User: A serine in one of this target's helices offers its backbone to a nanobody loop for hydrogen bonding. The target is an anti-sigma factor antagonist from the Bacteroidota/Chlorobiota group, possibly a single domain of it.

Its sequence is: MKFEIEQDDNVTVMTLKGSKLDTKIAAELKSQFILLSKAGESGHLILDLGSVNFADSSGLSALLLAHRLYRDADKKLILCNMTDRVNKLLEISQLTSVFTISNDKTSALEHIDATA

The starting nanobody is: QVQLVESGGGSVQAGGSLRLSCAASGSTYSLKLMGWFRQAPGKEREGVAALNTRSGSTYYADSVKGRFTVSLDNAKNTVYLQMNSLKPEDTALYYCAAVDYVTTYVLLSDFWEYWGQGTQVTVSA

The two are predicted to dock like this:
Amino acid sequence: MKFEIEQDDNVTVMTLKGSKLDTKIAAELKSQFILLSKAGESGHLILDLGSVNFADSSGLSALLLAHRLYRDADKKLILCNMTDRVNKLLEISQLTSVFTISNDKTSALEHIDATA
Amino acid sequence: QVQLVESGGGSVQAGGSLRLSCAASGSTYSLKLMGWFRQAPGKEREGVAALNTRSGSTYYADSVKGRFTVSLDNAKNTVYLQMNSLKPEDTALYYCAAVDYVTTYVLLSDFWEYWGQGTQVTVSA
Repeated sequence: MKFEIEQDDNVTVMTLKGSKLDTKIAAELKSQFILLSKAGESGHLILDLGSVNFADSSGLSALLLAHRLYRDADKKLILCNMTDRVNKLLEISQLTSVFTISNDKTSALEHIDATA
Repeated sequence: QVQLVESGGGSVQAGGSLRLSCAASGSTYSLKLMGWFRQAPGKEREGVAALNTRSGSTYYADSVKGRFTVSLDNAKNTVYLQMNSLKPEDTALYYCAAVDYVTTYVLLSDFWEYWGQGTQVTVSA
């Protein structure tokens, strides 16, 4: 899966470029979250899901791994720009309350600044 | 940190029963799901039974419904798996698992965080 990374001293913004968060890409995503969560300069993570319009249980498990990694590193993970389909999937699976969700990158950055 | 220790495994003949125990220790008050998984040689780990520690709701794989019962002793932080009418296909290494959130994917191993070392159950024909 392709993605873009934008970093500063305290925040990494990762923008996914694929449309599906599924079994085919879950292992690669998990590897990236492990690397980012352990990198000292990466800081908090904002994950932009604006291109994603499908997810299955494998893809959701990758998001849960990111949640656990960032929680254990005492860093924030914020999901943003989620499509209605992905939002609905989180609701049906009962996972919405596990994640911190913002409308867009700007709101996610404001959330990090307000809670820092 | 949560530590899980299983006990109660062993060998029985088909039709027999076993009761597995899993004692949880550490920061256990945050746990919202506890349950049991199993793995036979050459197969992937599969969910067997799970329990919501707050509501008491239970969940079972179709292959064990009516034969296995999961239960929790909150005072001892111990989850049990009563296994009745055992079959050779129940032979596996059984793992206790726990996690601090609830999900509808309760029988999928990737959604669980804490794991025990496993206890072997062997069912002879």

How do they meet?

Expert: Every structure and binding outcome here is computed, and none is measured. Numbering runs sequentially along each chain, with no antibody scheme.

That serine is the target's Ser93, and it bonds to Thr103 and Thr104 in the binder's CDR3. In the same loop, Tyr101, Tyr105 and Phe111 cover a leucine-rich, mostly helical surface, while Asp110 and Glu113 pair with the target's Lys30 and Arg71. Each mutant is compared with the template, the best design so far.

User: The binder's Tyr105 rests against the target's Ser57, Leu60 and Ser93. What does Y105I do to binding?

Expert: It sharply weakens predicted binding, and no reliable pose emerges. Isoleucine is hydrophobic, but probably lacks the reach and flat face to cover that patch.

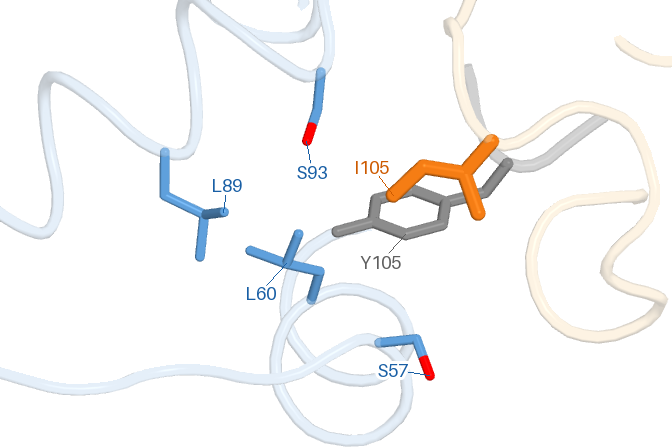
Y105I near the target's Ser57, Leu60, Leu89 and Ser93, with the old side chain gray, the new one orange and target residues blue. Throughout, dashed lines are the polar contacts of just the one model drawn; only those that persist from model to model count as bonds in the text.

User: Evaluate Y105T, at the same tyrosine: better binder, worse binder, or equivalent?

Expert: A far worse binder in the prediction, again with uncertain placement. Threonine keeps a hydroxyl, but on a much shorter side chain that presumably cannot replace the ring.

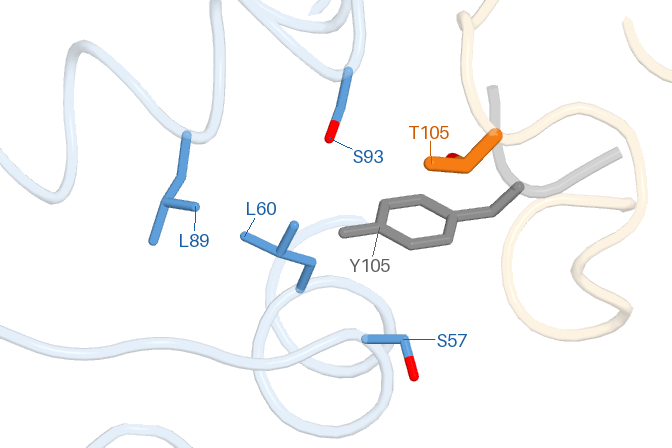
Y105T beside the target's Ser57, Leu60, Leu89 and Ser93.

User: Trp112 in CDR3 only grazes the target's Arg68. Does W112L reduce affinity?

Expert: No, predicted affinity increases, and this mutant becomes the template. Leu112 also just brushes Arg68, but the binder's Asp110 gains a backbone hydrogen bond to that arginine. Removing bulk may let the loop settle more favorably.

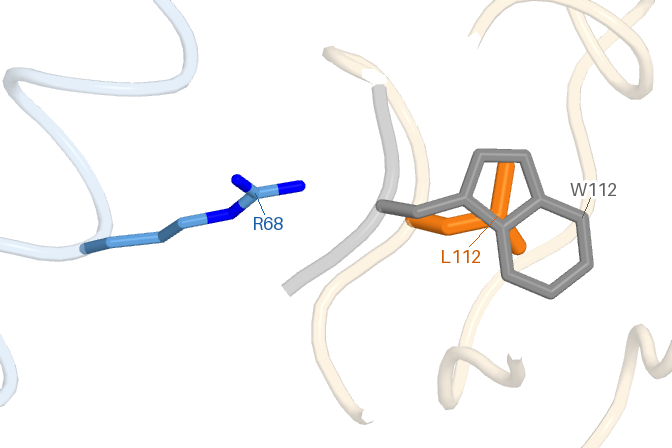
W112L with the target's Arg68.

User: Tyr29 in CDR1 has no lasting target contact. Asp110 pairs with Lys30, touches Ser61 and bonds to Arg68, which Leu112 brushes. What does Y29F+D110E+L112Y do?

Expert: It weakens modelled binding, so the template stays. Phe29 remains out of contact and Tyr112 skims Arg68. Glu110 keeps Ser61 and Arg68 but loses the Lys30 salt bridge, and the binder's Phe111 loses the target's Leu95. The longer acid may fit poorly, though the swaps cannot be judged separately.

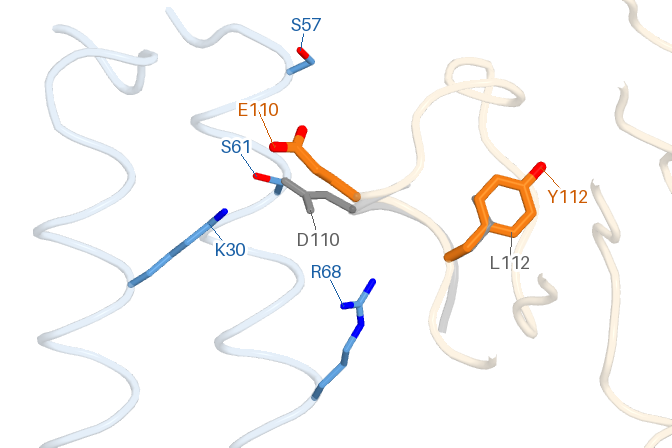
D110E and L112Y with the target's Lys30, Ser57, Ser61 and Arg68.

User: Lys32 in CDR1 makes no persistent contact with the target. Is K32R better, worse or equivalent?

Expert: Equivalent, as computed, and it is not kept. Arg32 also stays clear of the target, so exchanging one positive side chain for another probably changes little.

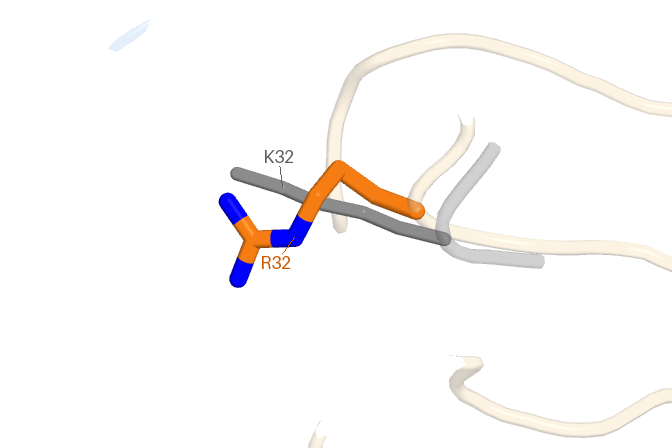
K32R, with no target residue near enough to draw.

User: Phe111 sits against the target's Ser57, Leu60, Ser61, Leu64 and Leu95. Does F111D reduce affinity?

Expert: Yes, predicted affinity falls steeply, and the complex has no dependable arrangement. Aspartate would remove the ring and put a charge among leucines, where shedding its water is likely to be costly.

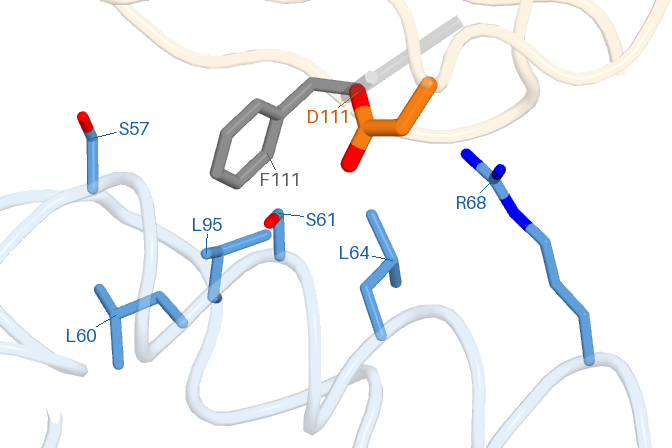
F111D laid onto the template's pose, among the target's Ser57, Leu60, Ser61, Leu64, Arg68 and Leu95.

User: Val102 in CDR3 lightly touches the target's Ser93, Gln94 and Leu95. What does V102M do?

Expert: Nothing notable; predicted binding holds steady, and valine stays. Methionine makes the same glancing contacts, suggesting that its extra length finds nothing to fill.

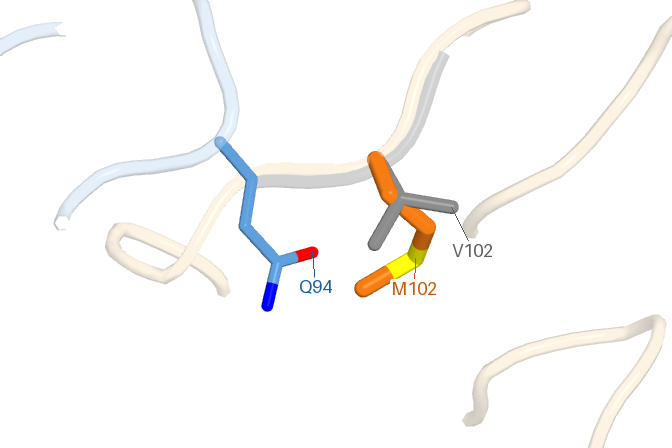
V102M next to the target's Gln94.

User: Asp110 has its Lys30 salt bridge, plus contacts with Ser61 and Arg68. How does D110R compare?

Expert: It is predicted to be a much worse binder, with no convincing pose. Reversing the charge probably turns attraction to the target's Lys30 into repulsion, and arginine needs more room too.

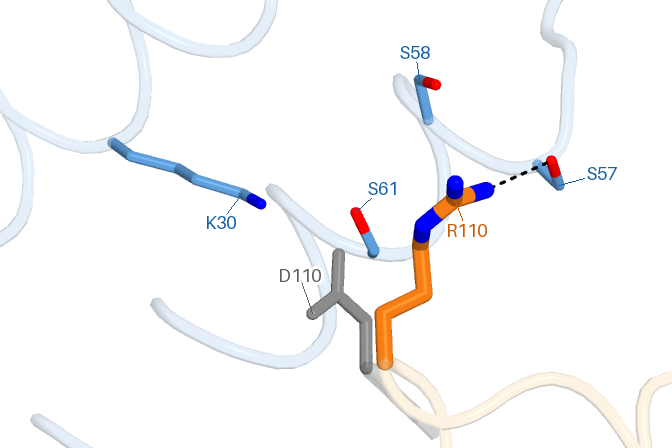
D110R near the target's Lys30, Ser57, Ser58 and Ser61.

User: In this template, Tyr105 touches the target's Leu95 as well as Ser57, Leu60 and Ser93. Does Y105D reduce affinity?

Expert: Yes, computed affinity drops greatly, and the binder's position is unresolved. Like isoleucine and threonine, aspartate is probably too short to replace the ring, and it adds a charge beside leucines.

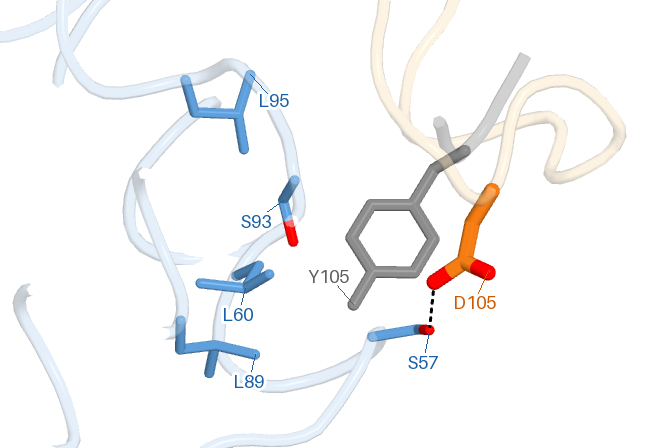
Y105D with the target's Ser57, Leu60, Leu89, Ser93 and Leu95.

User: Thr103 hydrogen bonds to the backbone of the target's Ser93 and leans on Leu95. What does T103K do?

Expert: It severely weakens predicted binding, leaving no trustworthy pose. Threonine combines a short-range hydroxyl with a methyl group suited to leucine. A long, charged lysine is unlikely to reproduce that close fit.

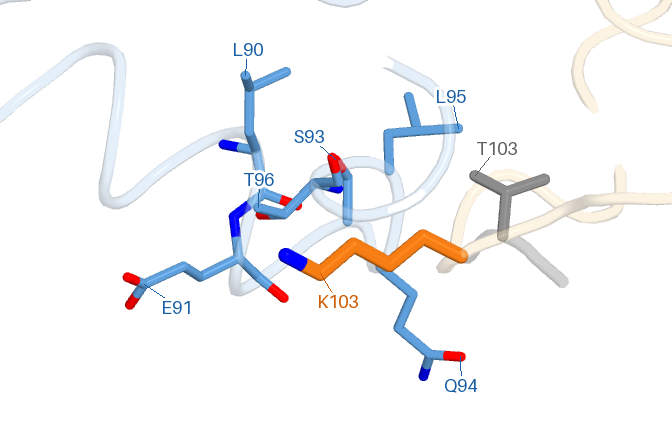
T103K laid onto the template's pose, by the target's Leu90, Glu91, Ser93, Gln94, Leu95 and Thr96.

User: Leu112 has only its faint contact with Arg68. Is L112P better, worse or equivalent?

Expert: Far worse in the model, which cannot place the binder reliably. So faint a contact hardly explains that. Proline restricts the backbone and removes its amide hydrogen, which may distort the loop between Phe111 and Glu113.

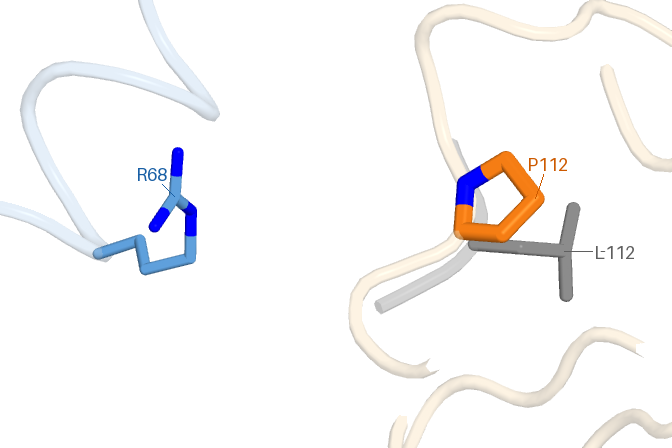
L112P beside the target's Arg68.

User: Val106 in CDR3 has no consistent target contact. Does V106A reduce affinity?

Expert: No, predicted affinity rises, and this becomes the template. Ala106 makes no steady contact either. The binder's Tyr101 and Asp110 actually lose hydrogen bonds to the target's Arg68, and Tyr105 loses Leu60, so the contacts do not explain the gain. A smaller side chain might suit the loop's own shape.

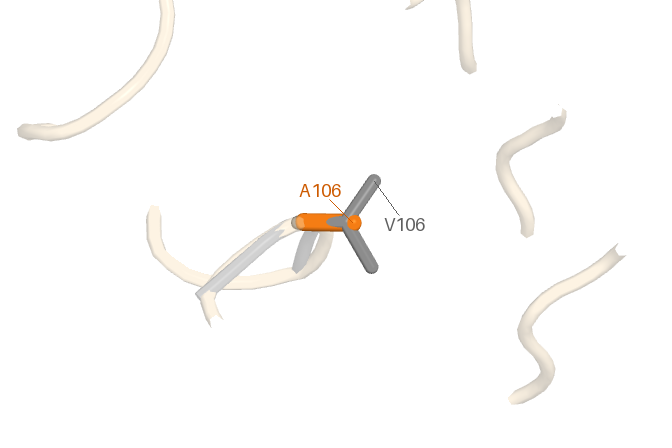
V106A, with no target residue within drawing range.

User: Tyr101 covers the target's Leu64, Leu95 and Val98, and Phe111 lies against its leucines and serines. Glu113 touches Arg68 and pairs with Arg71, near the like-charged Asp72. What does Y101M+F111H+E113D do?

Expert: It greatly weakens modelled binding, and no clear pose remains. Methionine removes a ring, histidine brings polarity to the leucines, and aspartate shortens the reach toward Arg71. Any of these could contribute.

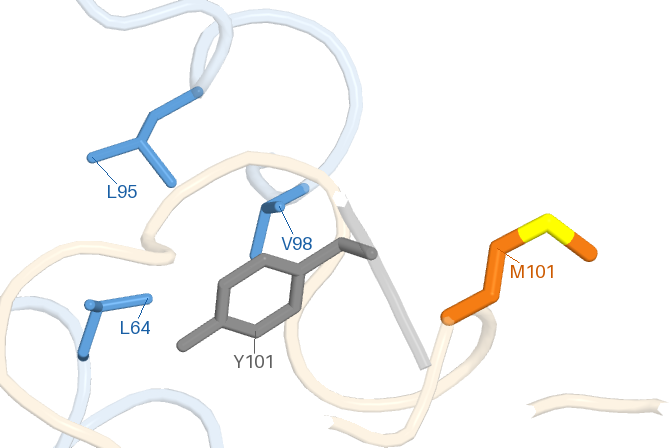
Y101M laid onto the template's pose, with the target's Leu64, Leu95 and Val98.

User: In CDR3, Val99 and Asp100 lack stable target contacts, while Val102 skims Ser93, Gln94 and Leu95. How does V99A+D100P+V102P compare?

Expert: It is a better binder by prediction, and the new template. Ala99 stays out of contact, Pro100 grazes the target's Arg71, and Pro102 keeps valine's light contacts. Tyr101 and Asp110 regain their hydrogen bonds to Arg68, and Glu113 is no longer close to the target's Asp72. Prolines flanking Tyr101 may hold the loop in a useful shape, but the credit belongs to the set.

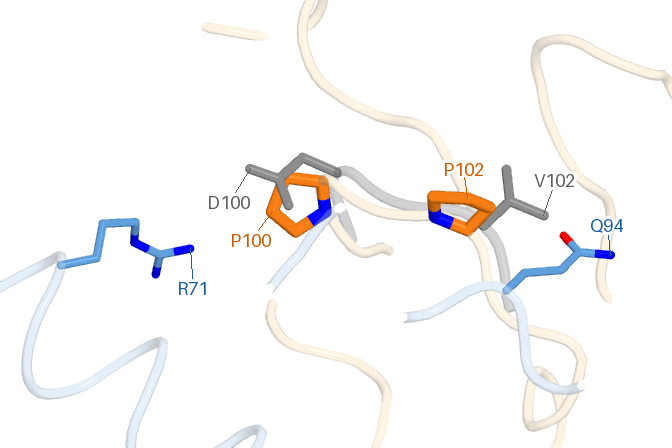
V102P and D100P with the target's Arg71 and Gln94.

User: Ala99 is off the interface, Tyr105 now rests on Ser57 and Ser93, and Leu108 in CDR3 brushes Ser57. Does A99V+Y105F+L108G reduce affinity?

Expert: Yes, predicted affinity decreases sharply, with no credible pose. Phenylalanine drops the hydroxyl, glycine may loosen the loop, and valine restores bulk near its base. Since they come together, this does not show that the hydroxyl is essential.

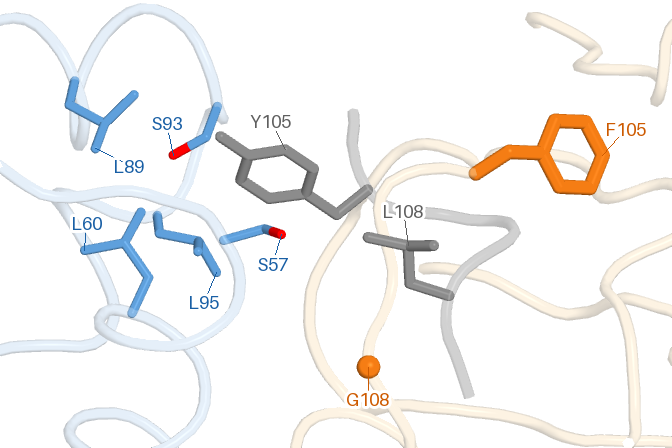
Y105F and L108G laid onto the template's pose, near the target's Ser57, Leu60, Leu89, Ser93 and Leu95.

User: Tyr59 in CDR2 grazes the target's Gln94. Tyr101 covers Leu64, Leu95 and Val98 and bonds to Arg68, while Tyr105 meets Ser57 and Ser93. What does Y59F+Y101F+Y105D do?

Expert: It strongly weakens computed binding, and the placement is uncertain. Y105D was very damaging alone in an earlier template and may suffice here. Phe101 also lacks a hydroxyl to offer Arg68, but neither phenylalanine swap is isolated.

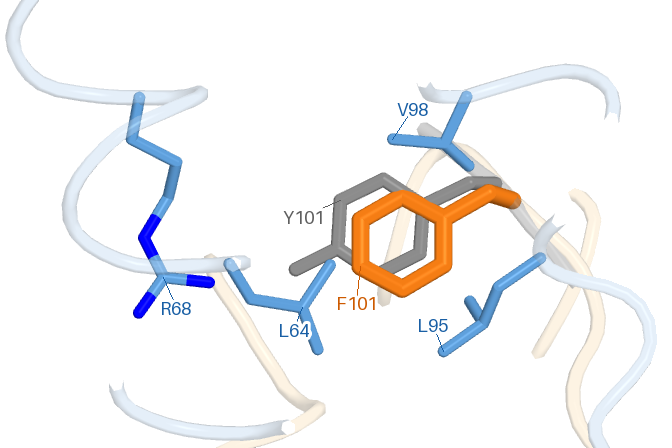
Y101F with the target's Leu64, Arg68, Leu95 and Val98.

User: Asp110 and Glu113 pair with the target's Lys30 and Arg71, and between them Phe111 contacts Leu60, Leu64, Leu95 and nearby serines. Is D110Q+F111I+E113N better, worse or equivalent?

Expert: Much worse, according to the prediction, with no settled pose. Neutral amides cannot form salt bridges, and isoleucine offers less surface than phenylalanine. Their separate costs are unknown.

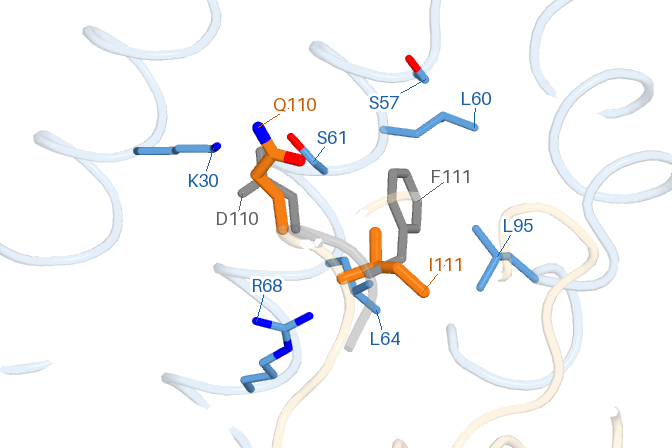
F111I and D110Q laid onto the template's pose, with the target's Lys30, Ser57, Leu60, Ser61, Leu64, Arg68 and Leu95.

User: Which design comes out best overall?

Expert: The one carrying V99A+D100P+V102P+V106A+W112L. It is predicted to bind far better than the start, with a confidently modelled interface.

Its sequence is: QVQLVESGGGSVQAGGSLRLSCAASGSTYSLKLMGWFRQAPGKEREGVAALNTRSGSTYYADSVKGRFTVSLDNAKNTVYLQMNSLKPEDTALYYCAAAPYPTTYALLSDFLEYWGQGTQVTVSA

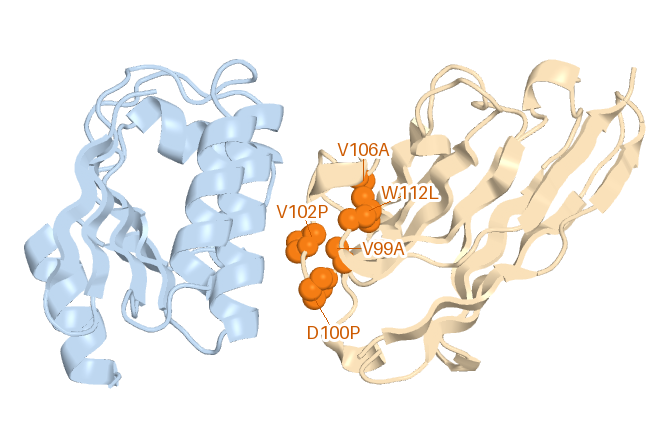
The whole final complex, with the target pale blue, the binder pale orange and side chains that differ from the start as orange spheres.

User: What does this target want from a binder?

Expert: The predictions favor a CDR3 that lays aromatic rings across its helices: Phe111 against the target's Leu60, Leu64 and Leu95, Tyr105 against Ser57 and Ser93, and Tyr101 over Leu64, Leu95 and Val98 with a hydrogen bond to Arg68. They favor small, polar Thr103 at the backbone of Ser93, supported by Thr104, which is never varied. Acidic Asp110 and Glu113 suit the target's Lys30 and Arg71, although the evidence on Tyr101 and Glu113 comes only from combined swaps.

The predicted gains come from binder positions with little direct contact: leucine at 112, alanine at 106, and alanine at 99 together with prolines at 100 and 102. The predictions argue against smaller, nonaromatic side chains at 105, an acid at 111, a long positive side chain at 103 or 110, and proline at 112. They favor keeping the main contact residues and adjusting the loop around them.